# Side-chain replacements in a minibinder against a DnaA N-terminal domain-containing protein

The target was a DnaA N-terminal domain-containing protein from Bacillota, with the sequence: MDYNEKQNAGNASTFGMKTEEYVAENSDAILERVKEYCRERMTEAVYDFYIKDLKVTGVTRYMTITLVVRSKFTLAVVSDRYGKMLEEAFEAVLGTAVHLQFETALEAESKNERS

The starting design was a helical minibinder of 84 residues: GRRARRRRMAELARELRRHIDRIEALQRLLEDPGFRRSPAGRAAARAIRRLTRKADRIQDAYDVLAPEEQASEIRRALTGEDDD

The target site combined an aromatic cluster (Phe49, Tyr50 and Phe73) with a small, largely nonpolar patch (Met42, Thr43, Ala45 and Val46). Target Arg70 and Arg81 supplied positive charge, and Ser71, Thr74 and Tyr82 offered hydroxyl groups. The binder met this surface mainly through its first and third helices.

All structures and effects on binding were computed, not measured. Each variant was made from the best design so far, the incumbent, and compared with it. Below, residues belong to the binder unless assigned to the target.

1. Glu11Arg + Tyr62Leu. Glu11 in helix 1 had no stable partner, while Tyr62 in helix 3 hydrogen-bonded to target Thr43 and lay against target Ala45. Predicted affinity increased, and the variant became the incumbent. Arg11 stayed unengaged, Leu62 met target Val46, and hydrogen bonds appeared elsewhere to target Arg81 and Tyr82. Leucine may have suited the nonpolar patch, although its effect was not isolated.

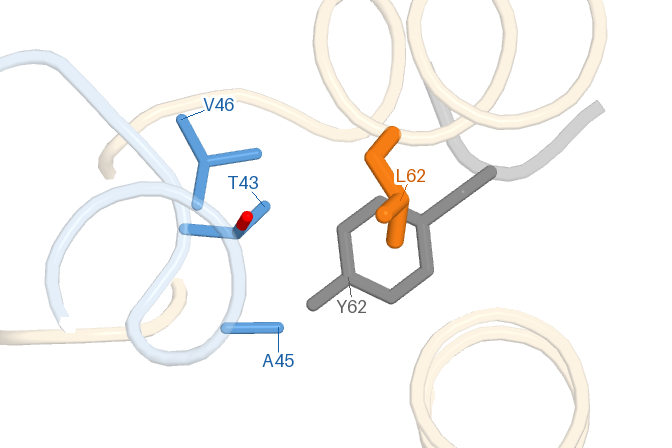
Tyr62Leu beside target Thr43, Ala45 and Val46, with the old side chain gray, the new one orange and target residues blue. In every panel, a dashed line is a polar contact in that particular model; a bond that most other predictions lack is treated as absent in the text.

2. Gln59Phe + Leu62Thr. In helix 3, Gln59 hydrogen-bonded to target Tyr50 and touched target Arg81, and Leu62 covered target Val46. By the model, the variant was far less likely to bind. No reliable pose emerged, perhaps because phenylalanine could not keep the hydrogen bond and threonine offered less nonpolar surface.

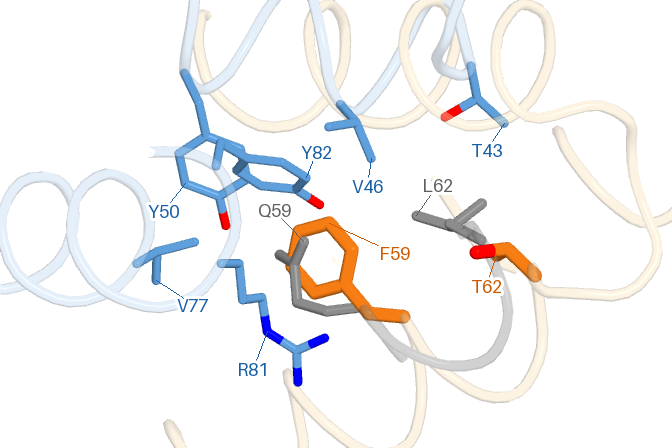
Gln59Phe + Leu62Thr on the earlier pose, with target Val46, Tyr50 and Arg81.

3. Gln27Pro + Glu69Thr. Gln27 in helix 1 hydrogen-bonded to the backbone of target Phe73, whereas Glu69 in helix 4 made no lasting contact. Predicted affinity decreased sharply, and the binder's placement became uncertain. Proline could have both removed that bond and distorted the helix.

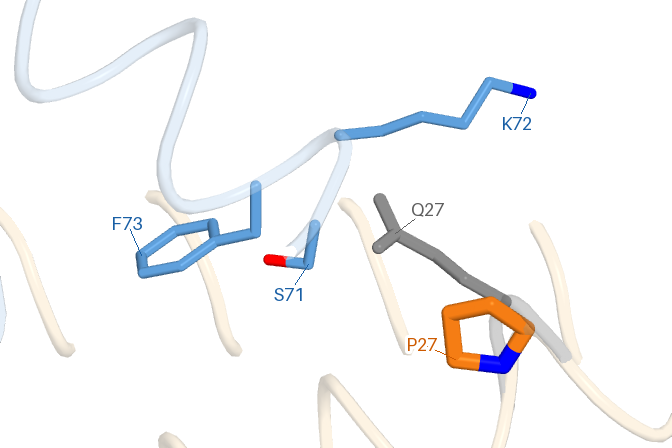
Gln27Pro on the earlier pose, with target Ser71, Lys72 and Phe73.

4. Glu69Ala. The same unengaged glutamate was replaced alone. This was predicted to boost binding greatly and was carried forward. Ala69 had no stable target partner either, so the contacts did not explain the gain.

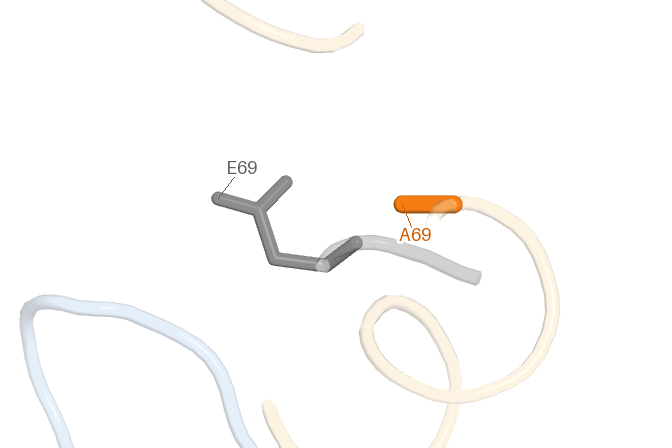
Glu69Ala, with the old binder on the new pose and no target residue near enough to draw.

5. Ala66Trp. Ala66, in the loop after helix 3, rested against target Met42. The variant was predicted to bind much more weakly. It lacked a dependable pose, suggesting too little room there for an indole ring.

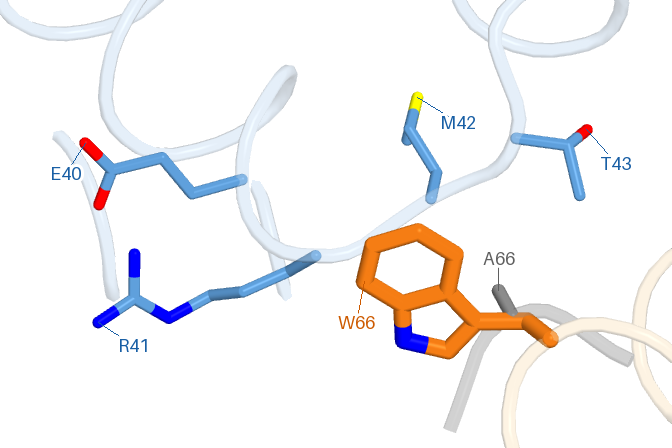
Ala66Trp with target Glu40, Arg41, Met42 and Thr43.

6. Leu16Lys + Asp63Glu + Ala66Ser. Leu16 in helix 1 touched target Phe49, and Ala66 touched target Met42. Asp63 in helix 3 formed a salt bridge with target Arg81 and a hydrogen bond with target Tyr82. Together the replacements were predicted to diminish binding severely. The complex was poorly defined, possibly because lysine and serine brought polar groups to nonpolar contacts.

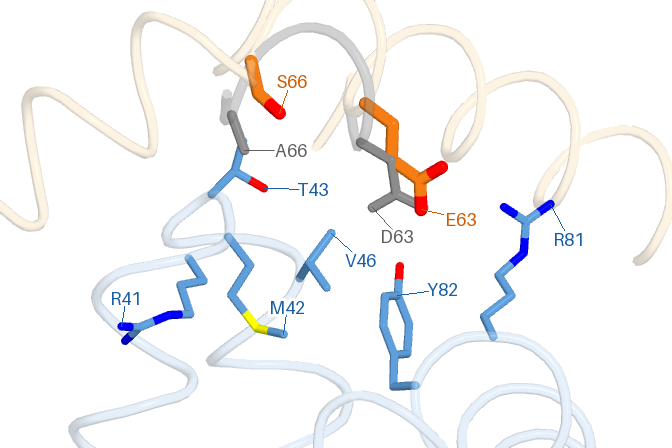
Asp63Glu + Ala66Ser on the earlier pose, with target Met42, Arg81 and Tyr82.

7. Ala13Met + Arg17Glu + Ile23Ala. Along helix 1, Ala13 grazed target Ala45 and Phe49, Arg17 lay on target Phe49, and Ile23 met target Phe73. The model made binding far less likely and gave no trustworthy arrangement. Weaker packing around both aromatic rings was one plausible cause.

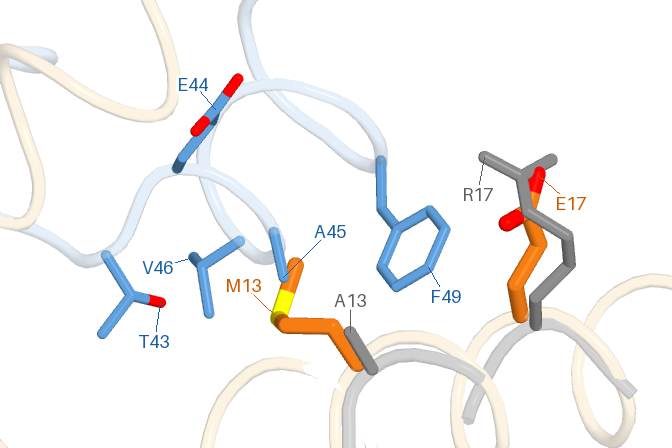
Ala13Met + Arg17Glu on the earlier pose, with target Ala45 and Phe49.

8. Asp56Ser + Gln59His + Leu62Tyr. These helix 3 residues respectively formed a salt bridge with target Arg81, hydrogen-bonded to target Tyr50 and touched target Val46. A large decrease in predicted affinity followed, without a clear pose. The two new rings may have crowded this face of the helix.

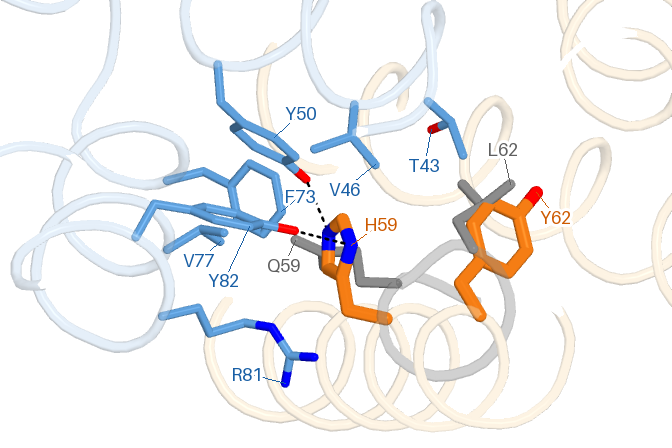
Gln59His + Leu62Tyr with target Val46, Tyr50 and Arg81.

9. Leu16Gly + Gln59Thr. Leu16 contacted target Phe49, while Gln59 hydrogen-bonded to target Tyr50 and touched target Val77 and Arg81. The variant was predicted to bind more tightly and became the incumbent. Gly16 only brushed target Phe49, Thr59 kept the hydrogen bond, and Ala55 and Leu62 gained contacts with target Phe73 and Ala45, respectively. The smaller residues may together have let the helices settle closer to the site.

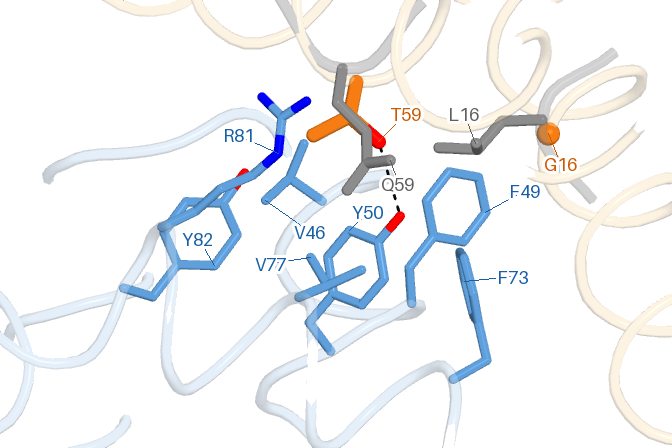
Leu16Gly + Gln59Thr with target Phe49, Tyr50 and Arg81.

10. Gly16Ala + Glu24Asp + Leu65Phe. Gly16 and Leu65 lightly touched target Phe49 and Thr43, respectively. Glu24 in helix 1 paired with target Arg70 and hydrogen-bonded to target Ser71 and Thr74. Predicted affinity fell steeply. The pose shifted, leaving Ala16 and Phe65 unengaged and Asp24 grazing target Arg81, while Met9 and Leu62 lost their packing. Aspartate may have been too short for the original polar network.

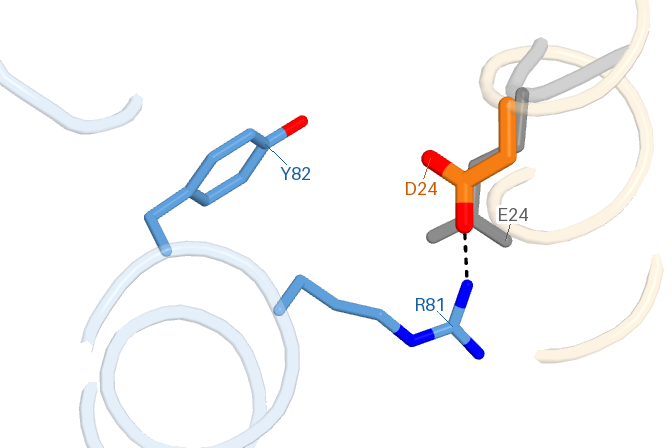
Glu24Asp with target Arg81 and Tyr82, the old binder overlaid on the new pose.

11. Leu12Lys + Glu31Arg. These helix 1 residues made only glancing contact with target Phe49 and Leu106, respectively. Much weaker binding was predicted, with no settled pose. Such marginal contacts explained little, though added positive charge may have been unfavorable near the target's arginines.

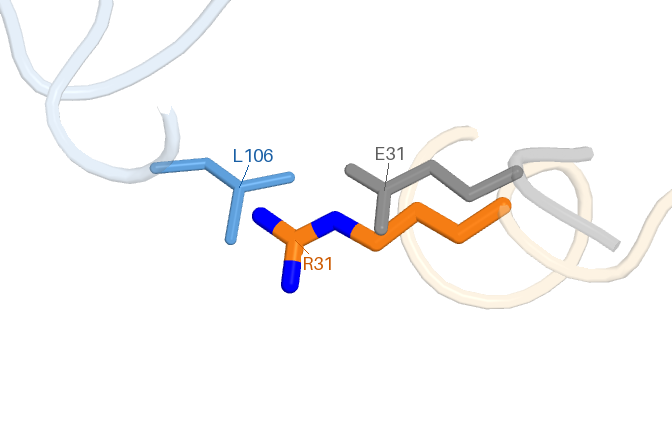
Glu31Arg on the earlier pose, with target Leu106.

12. Arg17Leu + Asp60Asn. Arg17 lay on target Phe49, near the like charge of target Arg70, and Asp60 in helix 3 formed a salt bridge with target Arg81. The pair was predicted to diminish binding greatly. In a different pose, Leu17 met target Val77 and Arg81, and Asn60 had no partner. Losing the salt bridge may have helped dislodge the binder.

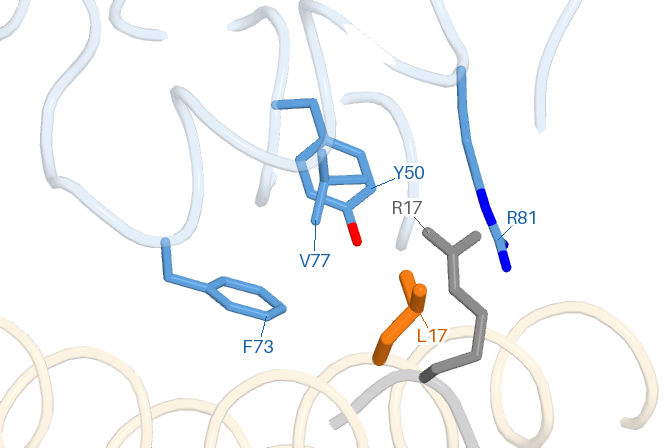
Arg17Leu with target Val77 and Arg81, the old binder overlaid on the new pose.

13. Gly16Asn + Ile20Gly + Asp56Pro. Gly16 skimmed target Phe49, Ile20 in helix 1 touched the whole aromatic cluster, and Asp56 held target Arg81 through backbone and side chain. Binding became far less likely by the model, which could not place the binder reliably. Glycine probably emptied a central hydrophobic contact, and proline may have disrupted helix 3.

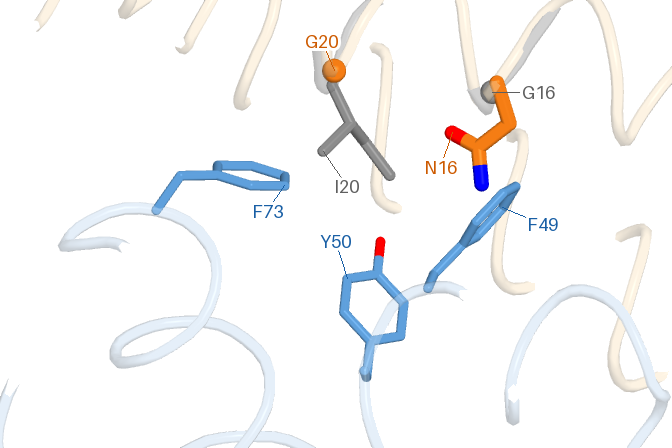
Gly16Asn + Ile20Gly on the earlier pose, with target Phe49, Tyr50 and Phe73.

14. Gln27Glu + Leu62Phe + Ala66Phe. Gln27 engaged target Phe73, Leu62 covered target Ala45 and Val46, and Ala66 met target Met42. Predicted affinity decreased markedly. The binder docked differently, with Glu27 hydrogen-bonded to target Thr43 and Ala45, Phe62 against target Phe73, and the Phe66 backbone bonded to target Lys72. The phenylalanines were perhaps too bulky for the original patch.

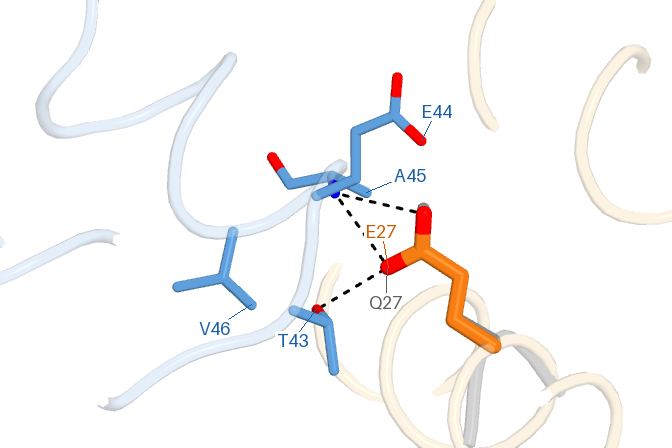
Gln27Glu with target Thr43, Glu44 and Ala45, the old binder overlaid on the new pose.

15. Thr52Val. Thr52 in helix 3 rested on target Phe73. The variant was predicted to bind far more weakly and had no credible pose. Valine merely exchanges a hydroxyl for a methyl group, so the hydroxyl may have mattered, but the contacts did not show why.

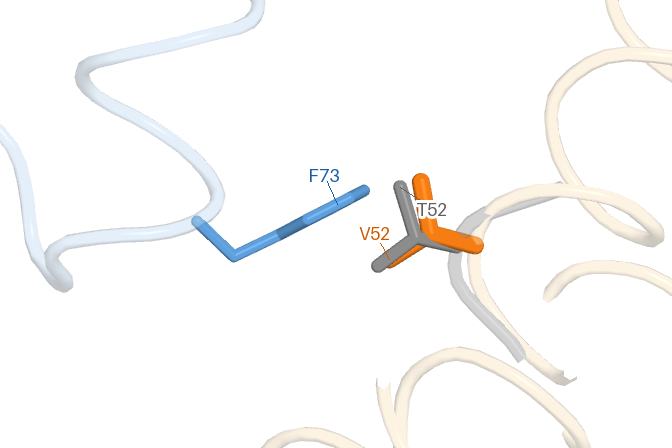
Thr52Val on the earlier pose, with target Phe73.

16. Thr59Tyr. Thr59 hydrogen-bonded to target Tyr50 and lay against target Arg81. This replacement was predicted to diminish binding strongly, leaving the pose unresolved. As with phenylalanine and histidine earlier, a ring probably fitted poorly here.

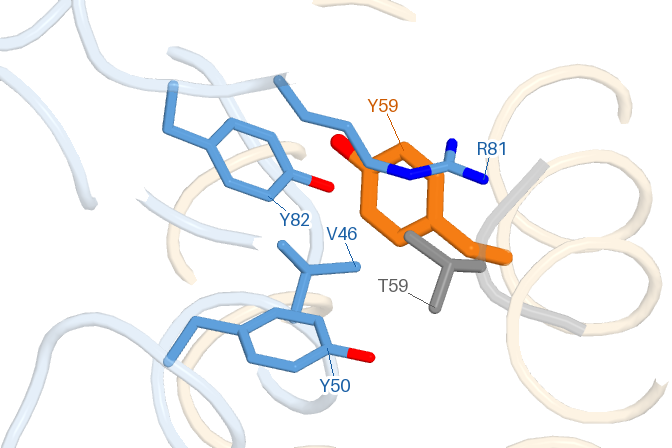
Thr59Tyr on the earlier pose, with target Tyr50, Arg81 and Tyr82.

17. Glu24Arg. Glu24 linked target Arg70, Ser71 and Thr74. With its charge reversed, the design was much less likely to bind, by the model. No convincing complex formed, presumably because repulsion from target Arg70 replaced a salt bridge.

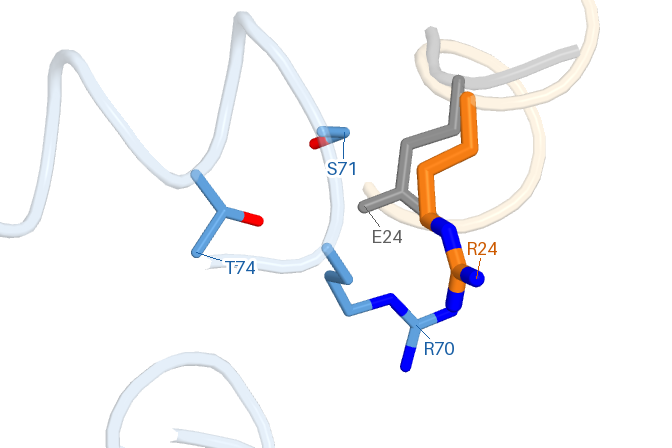
Glu24Arg on the earlier pose, with target Arg70, Ser71 and Thr74.

18. Asp56Ala + Asp63Glu + Ile74Ala. Both aspartates formed salt bridges with target Arg81, Asp63 also bonded to target Tyr82, and Ile74 in helix 4 had no stable partner. Predicted affinity increased, and all three replacements were kept. Ala56 retained the backbone bond to target Arg81, Glu63 preserved both polar interactions, and Ala74 remained unengaged. Arg17 gained a hydrogen bond to the backbone of target Asp48. Two carboxylates apparently sufficed around target Arg81, though no single replacement could be credited.

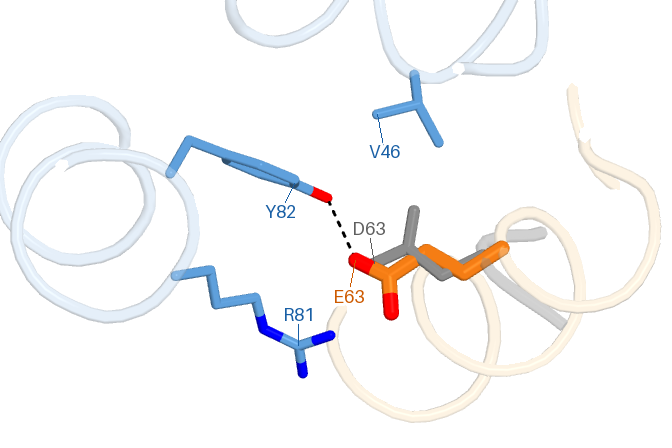
Asp63Glu with target Val46, Arg81 and Tyr82.

Variant 18 was the best design overall and was predicted to bind far more tightly than the start. It carried Glu11Arg + Leu16Gly + Asp56Ala + Gln59Thr + Tyr62Leu + Asp63Glu + Glu69Ala + Ile74Ala, giving the sequence: GRRARRRRMARLAREGRRHIDRIEALQRLLEDPGFRRSPAGRAAARAIRRLTRKAARITDALEVLAPEAQASEARRALTGEDDD

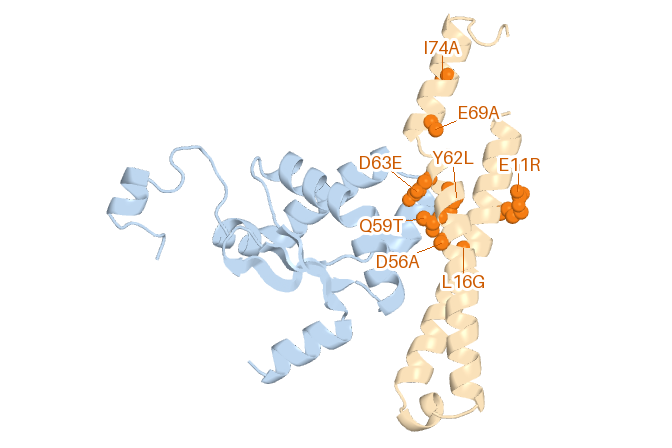
The final complex, with the target pale blue, the binder pale orange and side chains that differ from the start as orange spheres.

The predictions favored a binder that covered the target's aromatic cluster with aliphatic Ile20 and Ile23, supported by Arg17, Gln27, Thr52 and Ala55. Around this core they favored acidic partners for the target's arginines: glutamate at 24 for target Arg70, and carboxylates at 60 and 63 for target Arg81. The preferred fit also had a compact hydrogen-bonding residue at 59 beside target Tyr50, with leucine at 62 and alanine at 66 on the nonpolar patch. Alanine at 69 helped without any steady target contact.

Single replacements argued against large rings at 59 and 66, positive charge at 24 and valine at 52. Combined replacements cautioned, less directly, against proline in the contacting helices, shorter side chains at 20, 23 or 24, and loss of the charge at 60.